Minibinder variants against a Clostridium PRC-barrel domain-containing protein

Target sequence: MFRVKNFYMKKVFDYKGKKLGVVEDLYIDFYNSSVLALKLSKKIFFNKKNSIKVQNIISIEDDILVKEKDTYNGLLLSDILGLDIINLHGNIIGVIEDIIISKENFELKGIVVSTGILDRLIHGKDILVPKECVLGENCLIHKNDSNISLRALPKRLE

Starting binder, 86 residues: VRERREREERRRRRRIAVIRIARAVVELKRKLRKAFIKIARNADDDDDDDDDDEYIREAQEMLNILEFLLDIIEVILQLLIEAAAQ

This is the structural model for those sequences.
Amino acid sequence: MFRVKNFYMKKVFDYKGKKLGVVEDLYIDFYNSSVLALKLSKKIFFNKKNSIKVQNIISIEDDILVKEKDTYNGLLLSDILGLDIINLHGNIIGVIEDIIISKENFELKGIVVSTGILDRLIHGKDILVPKECVLGENCLIHKNDSNISLRALPKRLE
Amino acid sequence: VRERREREERRRRRRIAVIRIARAVVELKRKLRKAFIKIARNADDDDDDDDDDEYIREAQEMLNILEFLLDIIEVILQLLIEAAAQ
Repeated sequence: MFRVKNFYMKKVFDYKGKKLGVVEDLYIDFYNSSVLALKLSKKIFFNKKNSIKVQNIISIEDDILVKEKDTYNGLLLSDILGLDIINLHGNIIGVIEDIIISKENFELKGIVVSTGILDRLIHGKDILVPKECVLGENCLIHKNDSNISLRALPKRLE
Repeated sequence: VRERREREERRRRRRIAVIRIARAVVELKRKLRKAFIKIARNADDDDDDDDDDEYIREAQEMLNILEFLLDIIEVILQLLIEAAAQ
């Protein structure tokens, strides 16, 4: 498993050894919990082929080896970092700090939540399952608060 | 009773303040990453590979250090918030 932050600035080469760029961002499909493509950083703004579809990734080591560049557009991971996470009662439970993905199939496995660094040190990291969340325009909604206990929440508010 | 509501509101305000600091730290880390990606992009345009590897590695190390310093700042700010609450 990888935290997505470990992908940024990795160098990308094609199978012939040509440098294609460095990783700038990831394109994701939150509904299907998957990474679809890498976005490469480029200096030449005319070149529309600045993406690597995940099926074209050959290996991920210190550098990333790929078959070819392609065009891609869609939701960028960097656009959802820092979004508030809100429960079904409208209370903010934290912010999106990072995403955890699978090496094997590029599935989104976890959403790393920042609730405050002292809480993290005392209780460990809060990680939400993407299937329990719905991505909105300006927030992430965590919909699974345990299917039984929602009406017991007044005790938690005190 | 008003005392109970006031206590709950103070706890809620404290939690919101902690989360606002956490959001600010996440946003600063994101901005720093974008700046360091521009640095790495400049190195990628050269066909001189050996200097590119060292340059990108140093940029990644600096970004890691700055992110660690931001974490320390978050700790300090959160401790100040908890001290002010009591």

The binder lays two helices across the target. Helix 1 runs from target I92, past D84, L81 and Y8, to S41, K42 and K43. Aspartates around the connecting loop meet target lysines, and helix 2 returns past target M9 to I117 and L118. All structures and binding changes here are computed, and none is confirmed by measurement.

The starting design is the current lead. L63Q replaces a helix 2 leucine that only grazes target M9. Binding-wise, the variant is predicted to be unchanged. Glutamine also just brushes M9, probably too lightly for polarity to matter. L63 stays.

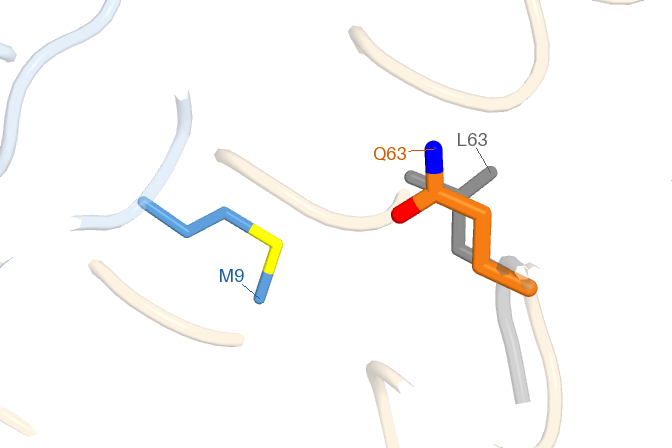
L63Q beside target M9, with the old side chain gray, the new one orange and target residues blue. Dashes in these pictures mark polar contacts in a single prediction; the discussion ignores those that don't recur across predictions.

V18I enlarges a helix 1 valine that skims target T115 and G116. Applied to the current lead, it is binding-neutral in the model. The extra carbon makes no firmer contact with that loop, and V18 stays.

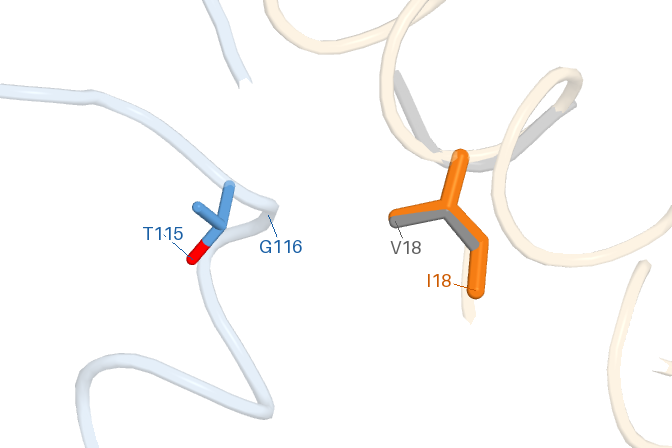
V18I beside target T115 and G116.

R4V replaces an arginine early in helix 1 that has no lasting target contact. It has no predicted effect on binding. Valine finds no partner either, as expected outside the interface, and is not kept.

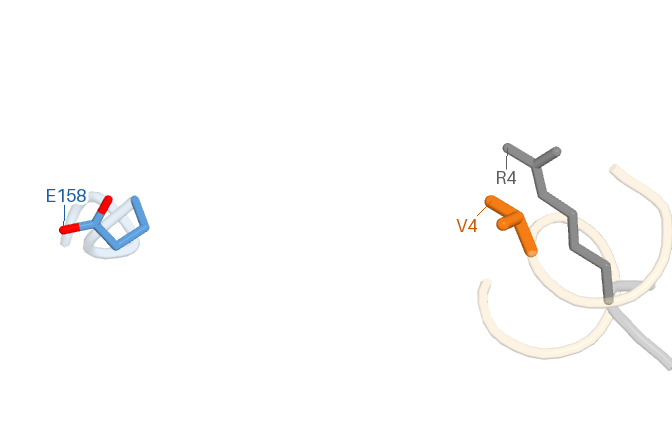
R4V with target E158.

R41N and D52N come together. Binder R41, in helix 1, lies against target S41, K42 and K43, while D52, in helix 2, forms a salt bridge with target K19. Checked in silico, the pair looks like a wash. N41 hydrogen-bonds with target S41, K42 and K43, but N52 hardly reaches K19, and binder F36 leaves target M9. Gains and losses may cancel. Neither replacement is kept.

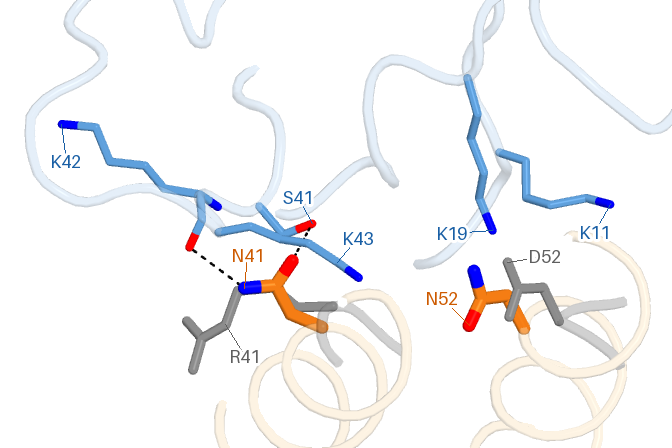
R41N and D52N with target K11, K19, S41, K42 and K43.

D44Q is paired with E74Q. Binder D44, in helix 1, grazes target K19 and G21. E74, in helix 2, rests on target I117 and hydrogen-bonds to its backbone. Should the binder carry both, its affinity is predicted to rise. Q44 only brushes target V22, while Q74 hydrogen-bonds to target S114 and the T115 backbone. Binder A22 now meets target S114, and binder K29 forms a salt bridge with target E97, although some contacts elsewhere lapse and binder D71 sits near the like charge of E97. Neutral amides are generally cheaper to bury than carboxylates, which may help, but neither replacement is isolated. This variant becomes the current lead.

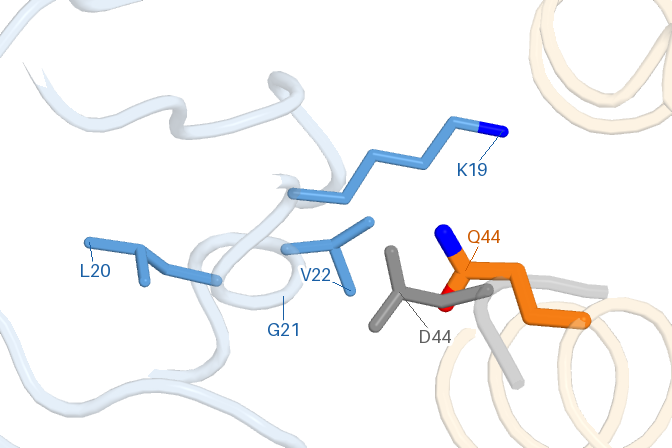
D44Q beside target K19, L20, G21 and V22.

R23K changes the helix 1 arginine that forms a salt bridge with target D84. In the model, the variant engages the target about as strongly as the current lead. Lysine keeps the bridge, touches target V95 and hydrogen-bonds to the G82 backbone. Either positive side chain seems to serve, and R23 stays.

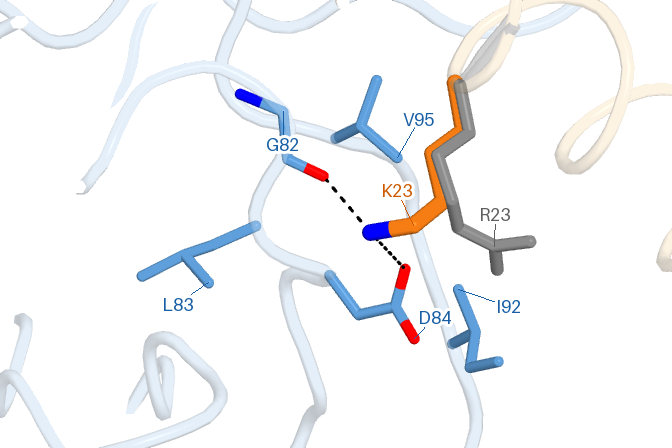
R23K beside target G82, D84 and V95.

L79F replaces a helix 2 leucine resting on target I117. Binding-wise, the variant is computed to be unchanged. Phenylalanine holds no stable contact, which suggests that the leucine's contribution is small. L79 stays.

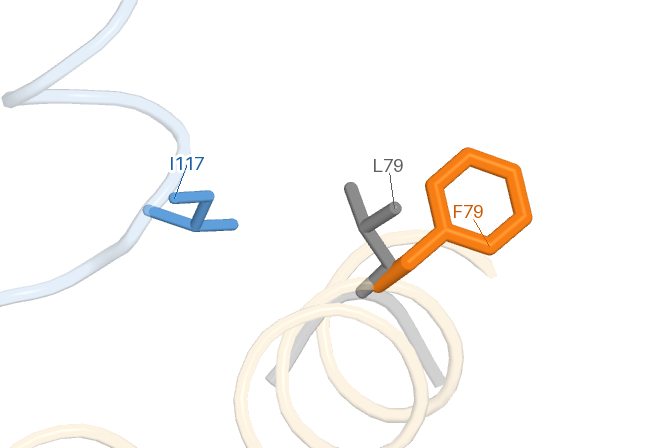
L79F with target I117.

R33F and V75M alter a helix 1 arginine lying against target Y8 and a helix 2 valine against target I117. Applied to the current lead, they are predicted to disfavor binding. Both contacts persist, and F33 also reaches target K5, so the contacts do not explain the drop. Both are set aside.

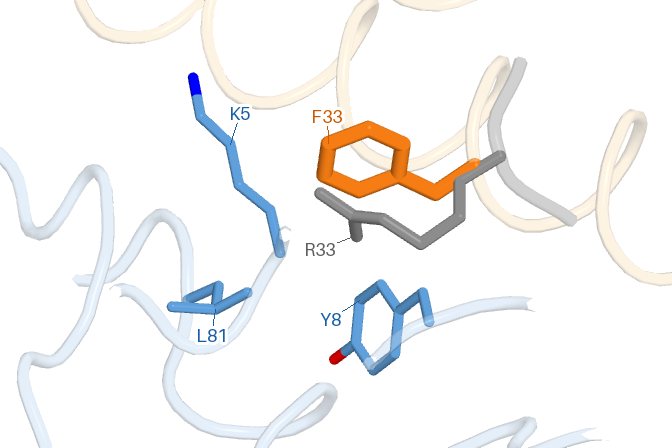
R33F beside target K5, Y8 and L81.

I19Y and E82F put aromatic rings where helix 1 touches target I92 and helix 2 touches target L118. The pair weakens predicted binding. Y19 keeps I92, adds target V95 and hydrogen-bonds to target D84, while F82 stays on L118. Among other shifts, binder V26 leaves target G82, and binder Q74 trades its hydrogen bond to target S114 for contact with I117. The added bulk may disturb the wider fit, though either ring could be responsible. Neither is kept.

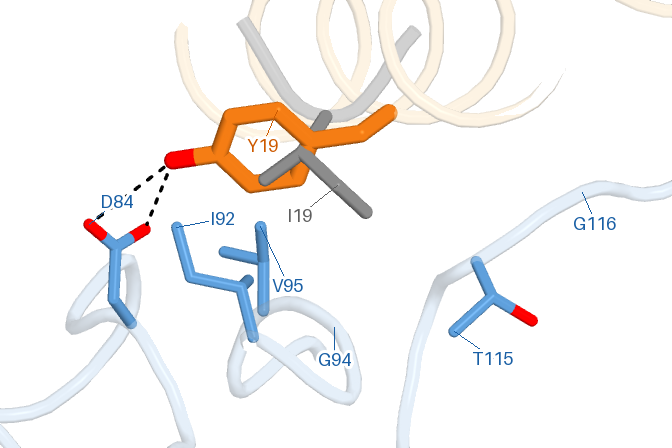
I19Y beside target D84, I92 and V95.

R41A trims the arginine lying against target S41, K42 and K43. Checked in silico, it looks like a binder upgrade. Alanine still touches S41 and K42. Binder A40 gains target V22, and binder D45 gains target K42 and a hydrogen bond to the I44 backbone. Removing a long, positive side chain beside lysines plausibly lets the helix settle closer. Asparagine also removed the charge, but it is larger than alanine and came with D52N. R41A joins the current lead.

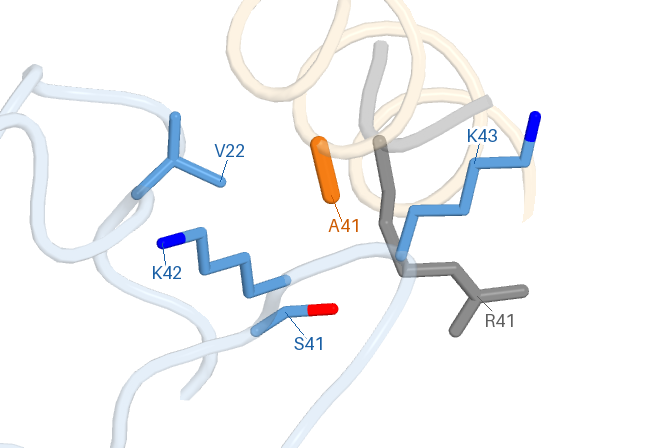
R41A beside target V22, S41, K42 and K43.

V18E and R30K both fall in helix 1, where V18 now rests on target G116 and R30 on target S78. Should the binder carry them, its affinity is expected to rise. E18 keeps G116 and hydrogen-bonds to the target I117 backbone. K30 lies against target L81 and hydrogen-bonds to the S78 and L81 backbones. A carboxylate can accept from backbone NH groups, as the earlier isoleucine could not, and lysine can donate to carbonyls. Either or both may explain the gain, and both enter the current lead.

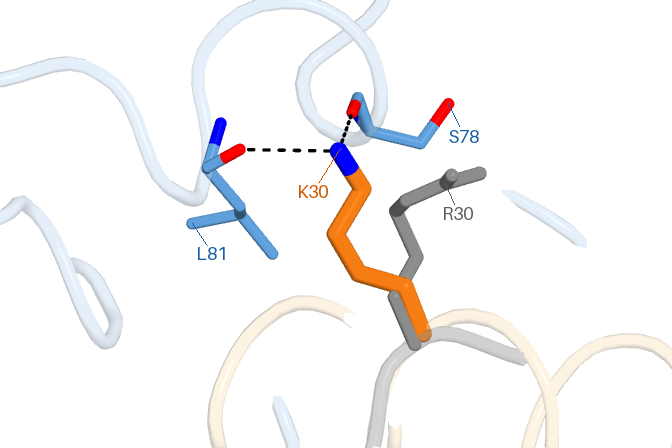
R30K beside target S78 and L81.

R33L and I37R sit a turn apart in helix 1. Both original residues touch target Y8, and I37 also covers target M9 and E24. The modelled variant engages the target far less strongly than the current lead. L33 keeps Y8. R37 touches E24 and hydrogen-bonds to its backbone but gives up Y8 and M9, while binder A40 and A41 lose target V22, S41 and K42. A long, charged side chain on this hydrophobic patch may unseat the helix. Losing R33 could also matter, since the variant containing R33F fell too. Both are discarded.

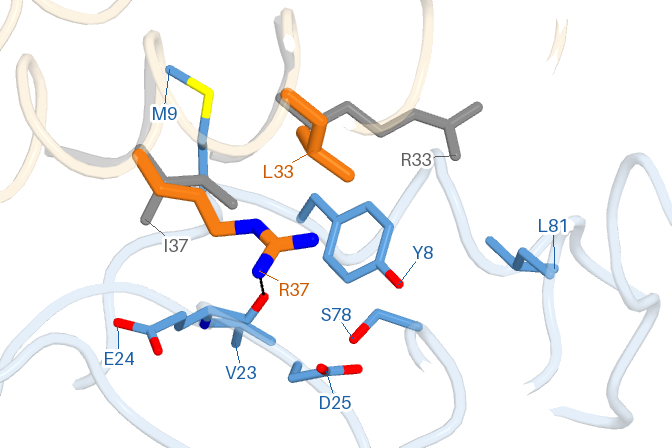
I37R and R33L with target Y8, M9 and E24.

D53N and Q60K change helix 2, where D53 forms a salt bridge with target K11 and Q60 leans on target M9. Binding-wise, the variant is unchanged in the prediction. N53 hydrogen-bonds to K11, K60 retains M9, and the binder Q44 backbone picks up target K19. Hydrogen bonding may make up for the lost bridge. The current lead stands.

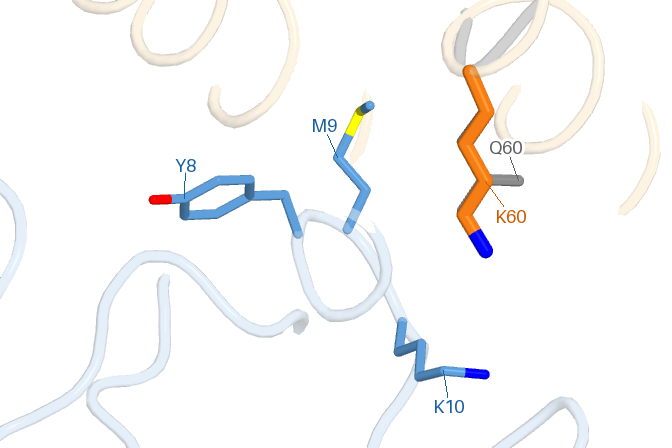
Q60K beside target Y8, M9 and K10.

R23Q comes with Q78R. Binder R23 pairs with target D84 and touches V95. Q78, in helix 2, lies on target G116 and I117 and hydrogen-bonds to the T115 backbone. Applied to the current lead, the pair disfavors computed binding. Q23 keeps V95 and bonds to the target G82 backbone but cannot form the salt bridge, and R78 has no lasting partner. Binder R15, E18 and E82 also lose contacts, despite gains farther away at target K19. The lost bridge, the loosened hold on the target loop, or both are likely causes. Neither replacement is kept.

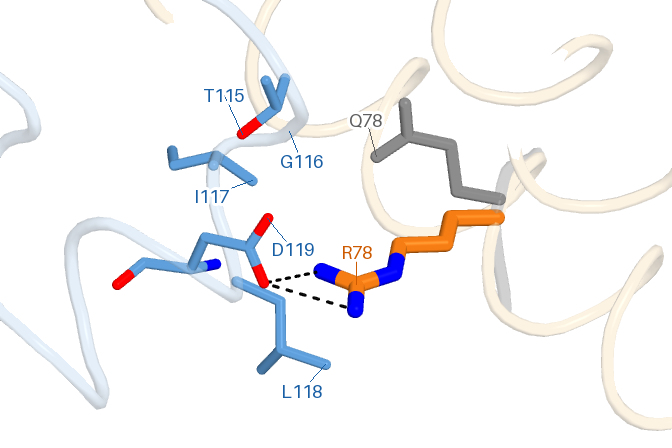
Q78R with target T115, G116, I117, L118 and D119.

N42E puts an acid at a helix 1 position touching target K43. It has no predicted effect on binding. Glutamate only grazes the lysine and forms no salt bridge, so a nearby opposite charge seems insufficient. N42 stays.

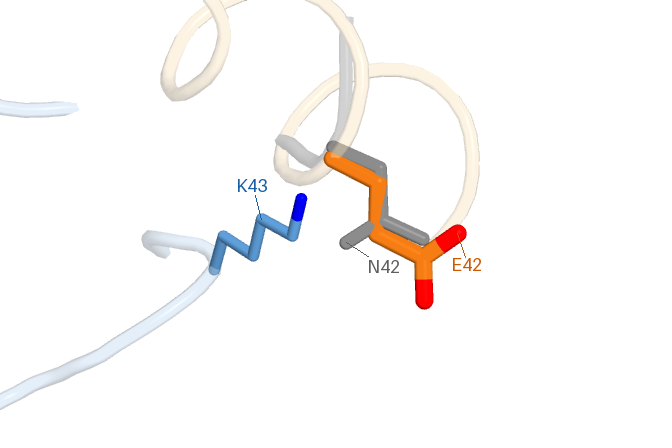
N42E beside target K43.

D46E lengthens the loop aspartate that pairs with target K43, and Q60K again replaces the glutamine on target M9. Checked in silico, the variant looks like a wash. E46 loses the salt bridge and merely brushes target K19, while K60 keeps M9. That bridge may contribute little. Neither is kept.

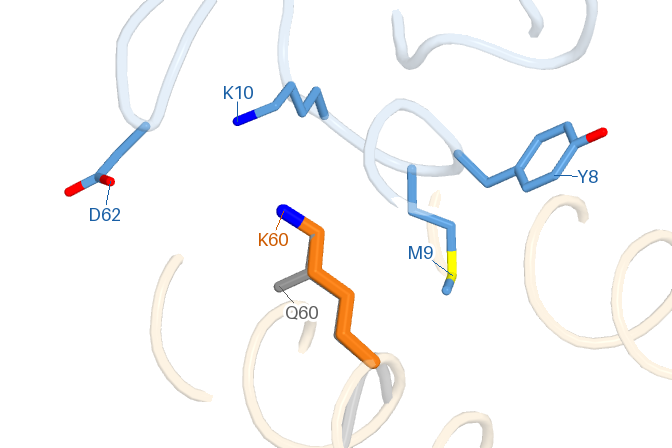
Q60K beside target Y8, M9 and K10.

The best design carries V18E, R30K, R41A, D44Q and E74Q. It is predicted to bind far better than the start, with a confidently modelled interface.

Final sequence: VRERREREERRRRRRIAEIRIARAVVELKKKLRKAFIKIAANAQDDDDDDDDDEYIREAQEMLNILEFLLDIIQVILQLLIEAAAQ

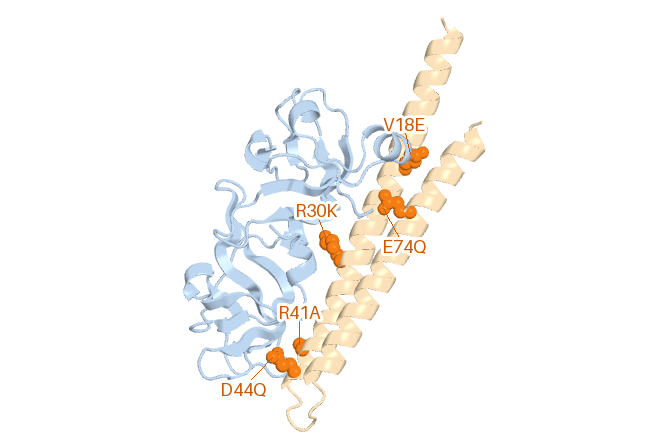
The final complex, with the target pale blue, the binder pale orange and side chains that differ from the start as orange spheres.

The predictions favor a binder with hydrophobic I37 on target Y8 and M9, R33 alongside, and a small side chain at 41 against target S41 and K42. They favor a positive residue at 23 facing target D84, and polar side chains that reach the target backbone or S114: E18, K30, Q74 and Q78, with Q44 at the other end of the site. Apart from A41, most of this evidence comes from paired replacements. The predictions count against arginine at 37 or 78, hydrophobic replacements at 33 and aromatic rings at 19 and 82 together, and they show little to gain from the changes tried at 4, 42, 46, 53, 60, 63 and 79.